Editing a nanobody against a Cupriavidus transcriptional regulator

The target is a Cupriavidus transcriptional regulator, or possibly one domain of it: MEDQTPAEEPGAEDMDPAVAGILQVLWTASQETDGKRWSLARISKRAGVQMSVLRRVLTQLEQLELAETTMDEEGRGTAHLTEEGEALCAELFDGQASQLTRH

The starting nanobody, numbered sequentially along its chain: QVQLQESGGGLVQAGGSLRLSCAASGRIFKNAAIGWFRQAPGKEREFVAAVHWIGGSTYNADSVKGRFTISRDNAKNTVSLQMNSLKPEDTAVYYCAAIYMFDGTTFLVFYWGQGTQVTVSS

This is the structural model for those sequences.
Amino acid sequence: MEDQTPAEEPGAEDMDPAVAGILQVLWTASQETDGKRWSLARISKRAGVQMSVLRRVLTQLEQLELAETTMDEEGRGTAHLTEEGEALCAELFDGQASQLTRH
Amino acid sequence: QVQLQESGGGLVQAGGSLRLSCAASGRIFKNAAIGWFRQAPGKEREFVAAVHWIGGSTYNADSVKGRFTISRDNAKNTVSLQMNSLKPEDTAVYYCAAIYMFDGTTFLVFYWGQGTQVTVSS
Repeated sequence: MEDQTPAEEPGAEDMDPAVAGILQVLWTASQETDGKRWSLARISKRAGVQMSVLRRVLTQLEQLELAETTMDEEGRGTAHLTEEGEALCAELFDGQASQLTRH
Repeated sequence: QVQLQESGGGLVQAGGSLRLSCAASGRIFKNAAIGWFRQAPGKEREFVAAVHWIGGSTYNADSVKGRFTISRDNAKNTVSLQMNSLKPEDTAVYYCAAIYMFDGTTFLVFYWGQGTQVTVSS
């Protein structure tokens, strides 16, 4: 699909909605006390994406060193942002959250 | 926090050359690229070229293939776009951007510069 409306803002609109949603959920998790590591099931449910989509996006994010998947004590898959991923999400989500005061 | 500042835009005649620069400061993202996008009046913003911050791999859009060269100067933390054989259709505002490249056709842009005007006259 190459016809795109000219009214779209740059930034977040350059992102696949699934990628944006997964990053937002991982960012939310990183802001929780003790809670940087949510299960893949919890992330999938909160982001509203199928597990296959989540795994594909996480693979891409891992290759870019923005996220990691690990195992919890019960052997379930978990994911969290790396230090780089947290810095990225701060650029994406905190920079826009403060009322859009820049031009 | 990343900041980008473009420079080098201006007016040039068709067939001429122009060199854009993008000074990057702030946090360095090791797997990110710095790239150029352009937007002509009434058109969508389009990818022009990018170079990885580390490693220096480069990418160019087909529309500028052979005419534009992107490069990075590590000593000055700048990325440059050398534009040769300019055509009137290259007229646009050129934006420097910090990006991640997912699969060669998909970009996550996480910072836009303010833009610099390039005007190519006949």

All structures and binding effects here are computed, not measured, and may be mistaken.

1. Does F102L+G104P+V109P favour or disfavour binding? It is predicted to disfavour it strongly, with no reliable pose. In the starting binder's CDR3 loop, Phe102 rests on target Val19, Gln60, Leu61 and Leu64, Gly104 has no steady partner, and Val109 only brushes the surface. The prolines may distort the loop, but the edits can't be separated here.

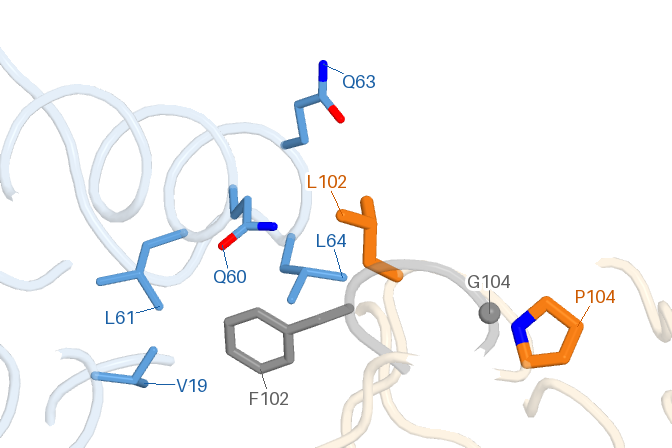
F102L and G104P overlaid on the earlier pose near target Val19, Gln60, Leu61 and Leu64, with old side chains gray, new ones orange and target residues blue. The close-ups each come from a single predicted structure, whose polar contacts are dashed; the description keeps to bonds found in a majority of the models.

2. What does I28L+N31G+V109S do to binding? It sharply impairs predicted binding, leaving the placement uncertain. Binder Ile28 and Val109 make only glancing contacts, whereas Asn31, in CDR1, lies against target Leu64 and hydrogen-bonds to its backbone. Glycine lacks the side chain for that, which may contribute.

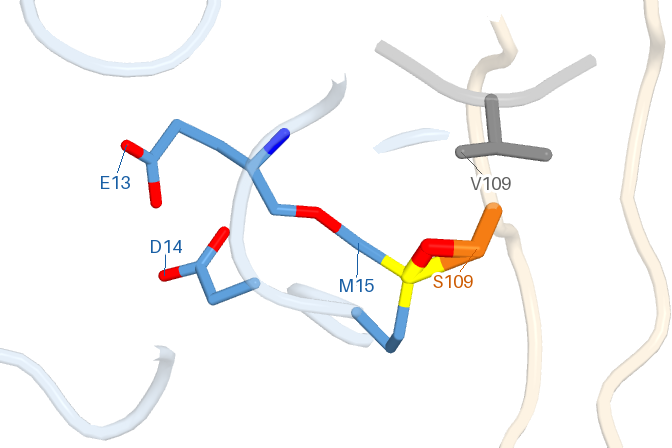
V109S with target Glu13, Asp14 and Met15.

3. What's the verdict on Y100L? Very unfavourable: predicted binding is much weaker, and no dependable pose emerges. Tyr100, in the binder's CDR3, sits against target Leu64, Leu66 and Leu88. Leucine is hydrophobic too, but probably lacks the ring's reach across this patch.

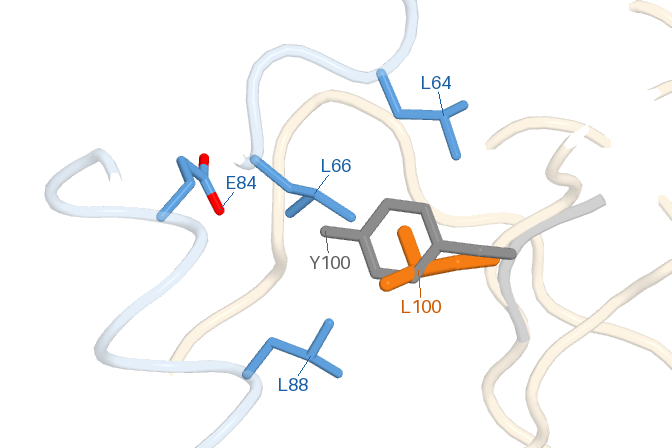
Y100L overlaid on the earlier pose, with target Leu64, Leu66, Glu84 and Leu88.

4. Is Y100L+V109E+F110H an upgrade on the working design? No, it's a large predicted downgrade, with the docking unresolved. Besides repeating Y100L, it adds charge at binder position 109 and puts a smaller, more polar ring in place of Phe110, which lies on target Leu88, Glu91 and Leu92. Y100L alone could account for the result.

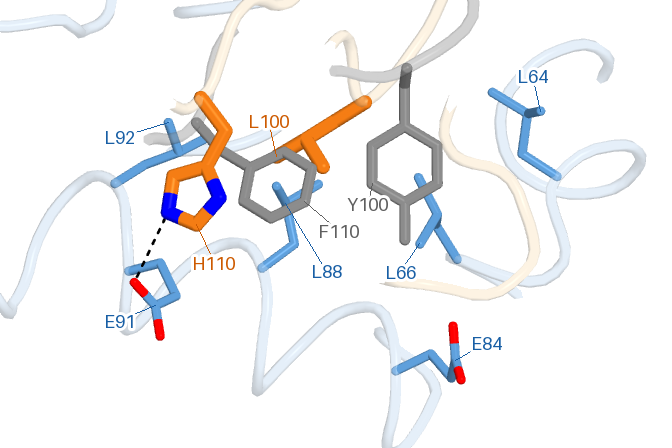
F110H and Y100L with target Leu64, Leu66, Glu84, Leu88, Glu91 and Leu92.

5. Does I54R+F102L+F110R favour or disfavour binding? It favours predicted binding and becomes the working design. Binder Arg110 forms salt bridges with target Glu84 and Glu91 while lying along Ala87 and Leu88. Arginine's long stem and positive tip seem suited to this partly greasy, partly acidic helix. Binder Leu102 keeps target Val19, Gln60 and Leu64 but lets go of Leu61, and position 54, in CDR2, has no steady contact either way.

As the pose shifts, binder Tyr100 reaches target Glu84 and binder Leu108 reaches target Leu23, while CDR1 loses contacts with target Ala87 and Leu88. The credit belongs to the edits as a group.

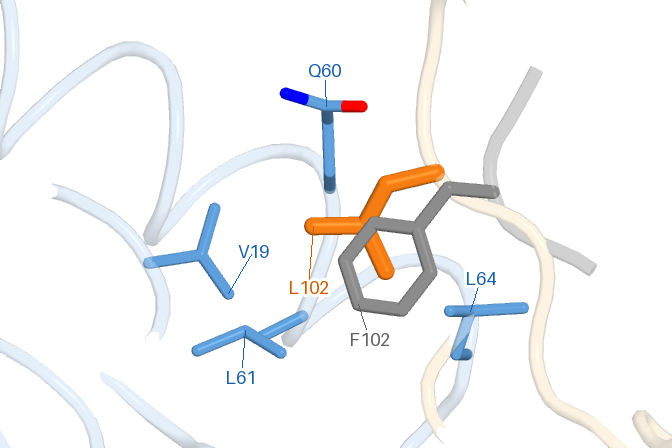
F102L with target Val19, Gln60, Leu61 and Leu64.

6. How does L102T affect binding? It has essentially no predicted effect, so leucine stays. Binder Thr102 gives up target Val19, still touches Gln60 and Leu64, and adds a hydrogen bond to Gln60. In the shifted pose, binder Phe107 picks up target Val19 and Gln60, but binder Tyr100 loses its hydrogen bond to target Glu84. Gains and losses appear to cancel.

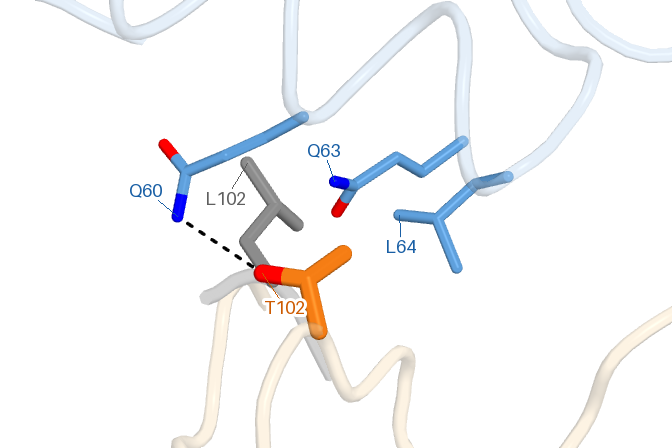
L102T with target Gln60, Gln63 and Leu64, the old binder overlaid on the new pose.

7. What's the verdict on T106K? Unfavourable, with far weaker predicted binding. In the binder's CDR3, Thr106 touches target Val19, while lysine instead forms a salt bridge with Asp16 in a target loop. The pose moves, parting binder Leu108 from target Leu88 and binder Arg110 from target Glu91. The new charge pair seems a poor trade for close hydrophobic contact.

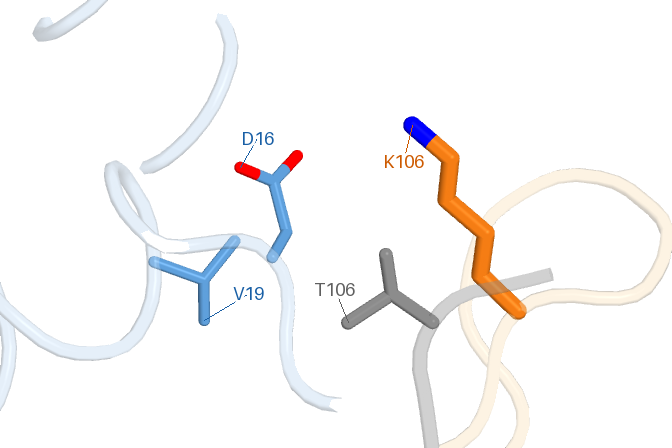
T106K with target Asp16 and Val19.

8. Is F29Y+Y100R+F107Y an upgrade? No, it's a steep predicted downgrade without a trustworthy pose. Binder Phe29, in CDR1, rests against target Glu65 and Glu84, and binder Phe107 has no steady partner. Each gains only a hydroxyl. Trading binder Tyr100's ring for a charge among the target's leucines is the likeliest cause, though it isn't tested alone.

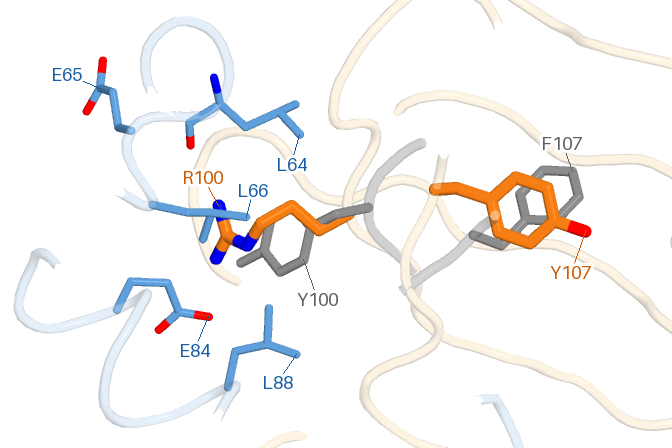
Y100R and F107Y overlaid on the earlier pose, with target Leu64, Glu65, Leu66, Glu84 and Leu88.

9. Does Y100L favour or disfavour binding in the current working design? The prediction strongly disfavours it. Binder Tyr100 spans target Leu64, Leu66 and Leu88 and hydrogen-bonds to Glu84, but leucine merely grazes Leu66. CDR1 regains target Ala87 and Leu88 as the binder shifts, yet binder Asp103, Leu108 and Arg110 lose links to target Gln60, Leu23 and Glu84, respectively. The tyrosine appears to hold its loop in place.

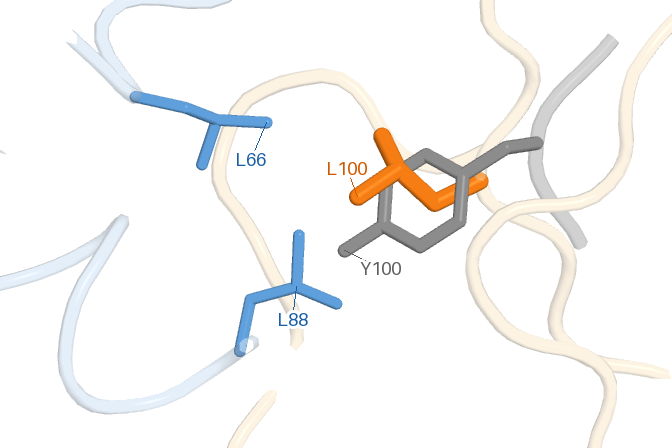
Y100L with target Leu66 and Leu88, the old binder overlaid on the new pose.

10. What does A33S do to binding? It improves predicted binding and joins the working design. Neither alanine nor serine at this binder CDR1 position steadily touches the target, and binder Arg110 actually loses its salt bridge to target Glu91. The contacts don't explain the gain.

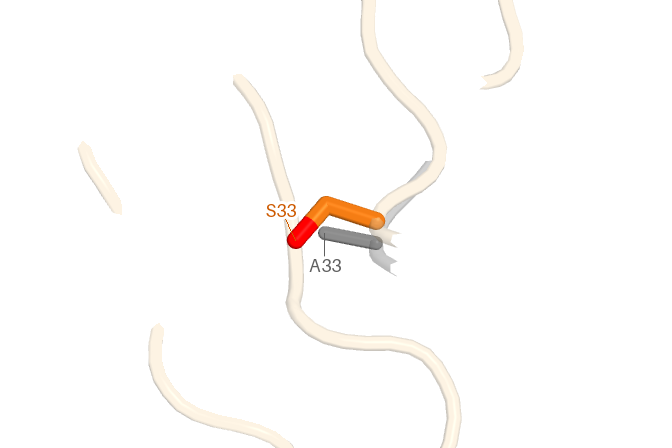
A33S, with no target residue close enough to draw.

11. What's the verdict on G104P? Heavily unfavourable in the prediction, which finds no convincing pose. Binder Gly104 has no steady target contact to lose. Glycine allows backbone angles that proline forbids, so CDR3 may need that freedom to position its neighbouring side chains.

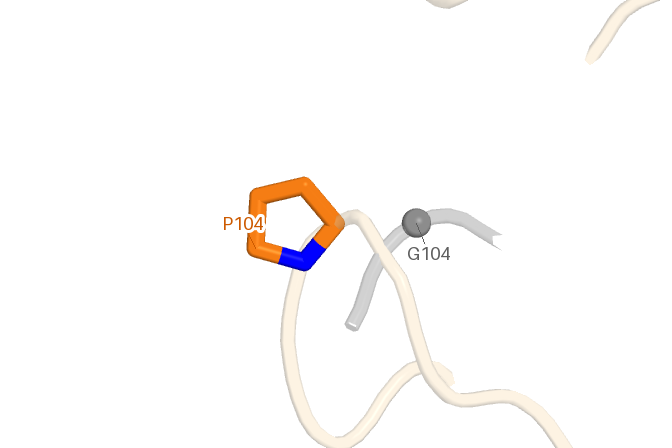
G104P overlaid on the earlier pose, with no target residue close enough to draw.

12. Is G55S+Y100L+T106K an upgrade? No, it's a major predicted downgrade. Binder position 55, in CDR2, stays without a steady contact. Binder Leu100 only skims target Leu64 and Leu88, and binder Lys106 again swaps target Val19 for Asp16. The pose shifts, costing binder Leu102 its contact with target Leu64. Y100L and T106K have each been harmful alone, so little can be inferred about G55S.

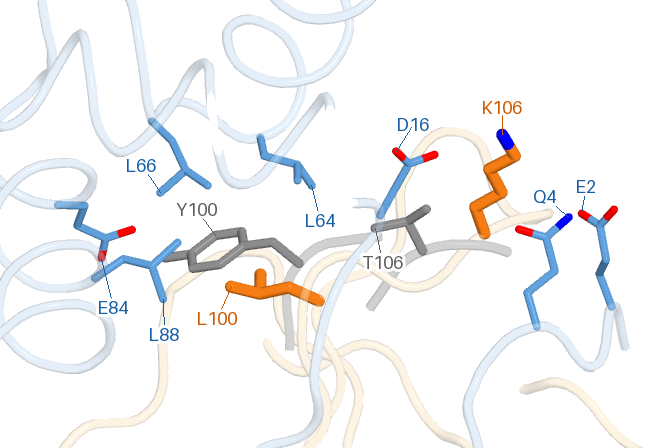
Y100L and T106K with target residues including Asp16, Leu64, Leu66, Glu84 and Leu88.

13. Does V109L favour or disfavour binding? It is predicted to disfavour it greatly, and the pose becomes unreliable. Binder Val109 only brushes target Leu88, Glu91 and Leu92, so contacts explain little. Valine branches next to the backbone and favours an extended chain, which may help orient binder Leu108 and Arg110.

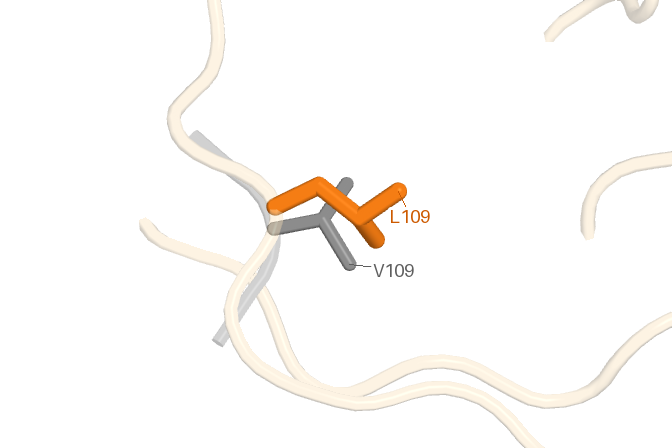
V109L overlaid on the earlier pose, with no target residue close enough to draw.

14. How does T106K affect binding with Ser33 in place? It severely impairs predicted binding. This time no credible pose appears, reinforcing the idea that target Val19 is better met by the binder's compact threonine than by a long, charged chain.

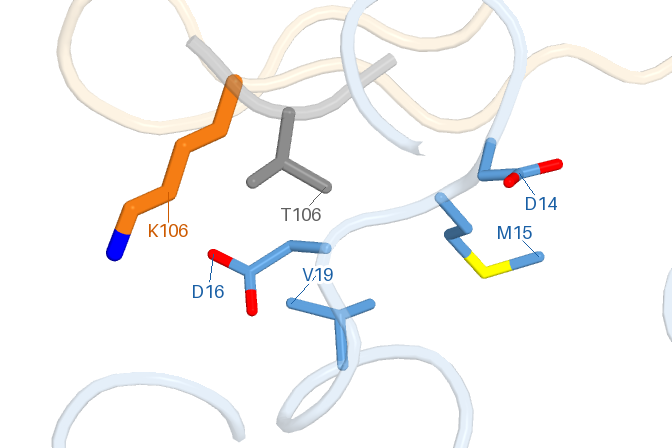
T106K with target Asp14, Met15, Asp16 and Val19.

15. What's the verdict on Y100L+T106K+V109L? Unfavourable by a wide predicted margin, with no settled placement. The variant removes the binder's ring from the target's leucine patch and its threonine from target Val19, and alters Val109 too. Each edit is damaging alone, and combining them brings no rescue.

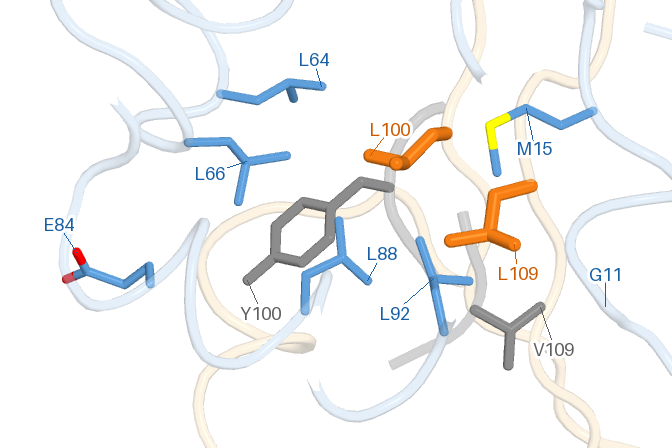
Y100L and V109L with target residues including Met15, Leu64, Leu66, Glu84, Leu88 and Leu92.

16. Is V109E an upgrade? No, it's a large predicted downgrade that leaves the pose in doubt. Glutamate at binder position 109 could be repelled by target Glu91. But neutral leucine also fares badly, so losing valine's shape is the more consistent explanation.

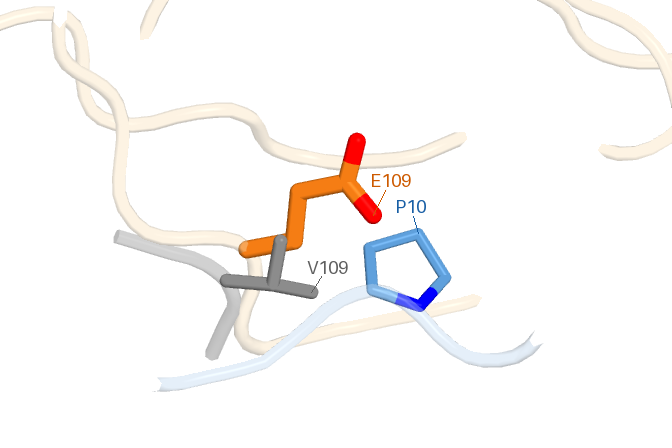
V109E with target Pro10.

17. Does G104P+T106K+V109L favour or disfavour binding? It strongly disfavours predicted binding, with no believable pose. Of the binder residues replaced, only Thr106 has a firm contact, with target Val19. Gly104 and Val109 probably shape the loop instead, and the result matches each edit's solo showing.

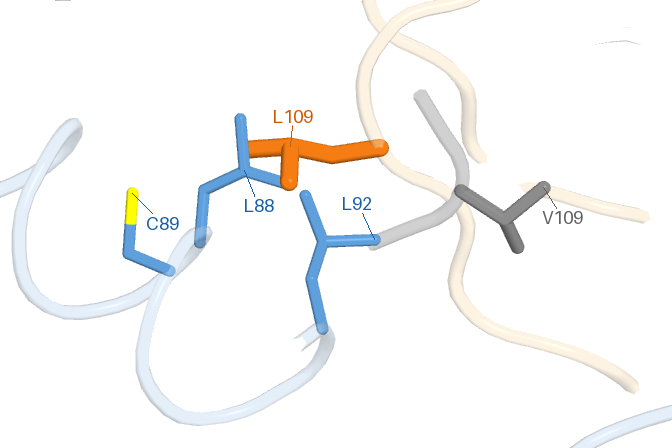
V109L overlaid on the earlier pose, with target Leu88, Cys89 and Leu92.

The best design overall is variant 10, carrying A33S+I54R+F102L+F110R. It is predicted to bind far better than the start, with moderate confidence in the modelled interface.

Its sequence: QVQLQESGGGLVQAGGSLRLSCAASGRIFKNASIGWFRQAPGKEREFVAAVHWRGGSTYNADSVKGRFTISRDNAKNTVSLQMNSLKPEDTAVYYCAAIYMLDGTTFLVRYWGQGTQVTVSS

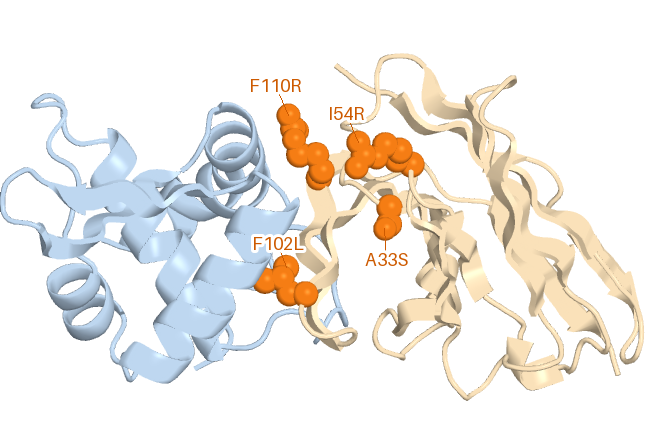
The final complex, with the target pale blue, the binder pale orange and side chains that differ from the start as orange spheres.

So what does this target want? The predictions favour hydrophobic cover for its leucines and polar partners for the residues around them, mostly from CDR3. Binder position 100 is best served by tyrosine, whose ring spans target Leu64, Leu66 and Leu88 and whose hydroxyl can bond to Glu84. Binder Thr106 and Leu108 supply uncharged contacts, the first to target Val19 and the second to Met15, Leu23 and Leu88. Position 102 accepts leucine or threonine against target Gln60 and Leu64.

On the polar side, binder Arg110 pairs with target Glu84, although its benefit is never isolated, and binder Asp103 hydrogen-bonds to target Gln60. In CDR1, binder Lys30 pairs with target Glu65, Phe29 rests beside that glutamate, and Asn31 bonds to the backbone of target Leu64. Serine is favoured at binder position 33 for reasons that remain unclear.

The predictions argue against leucine at binder position 100, lysine at 106, proline at 104, and leucine or glutamate at 109. A new salt bridge need not pay for lost packing, and residues that hardly meet the target may still be needed to shape the loop that does.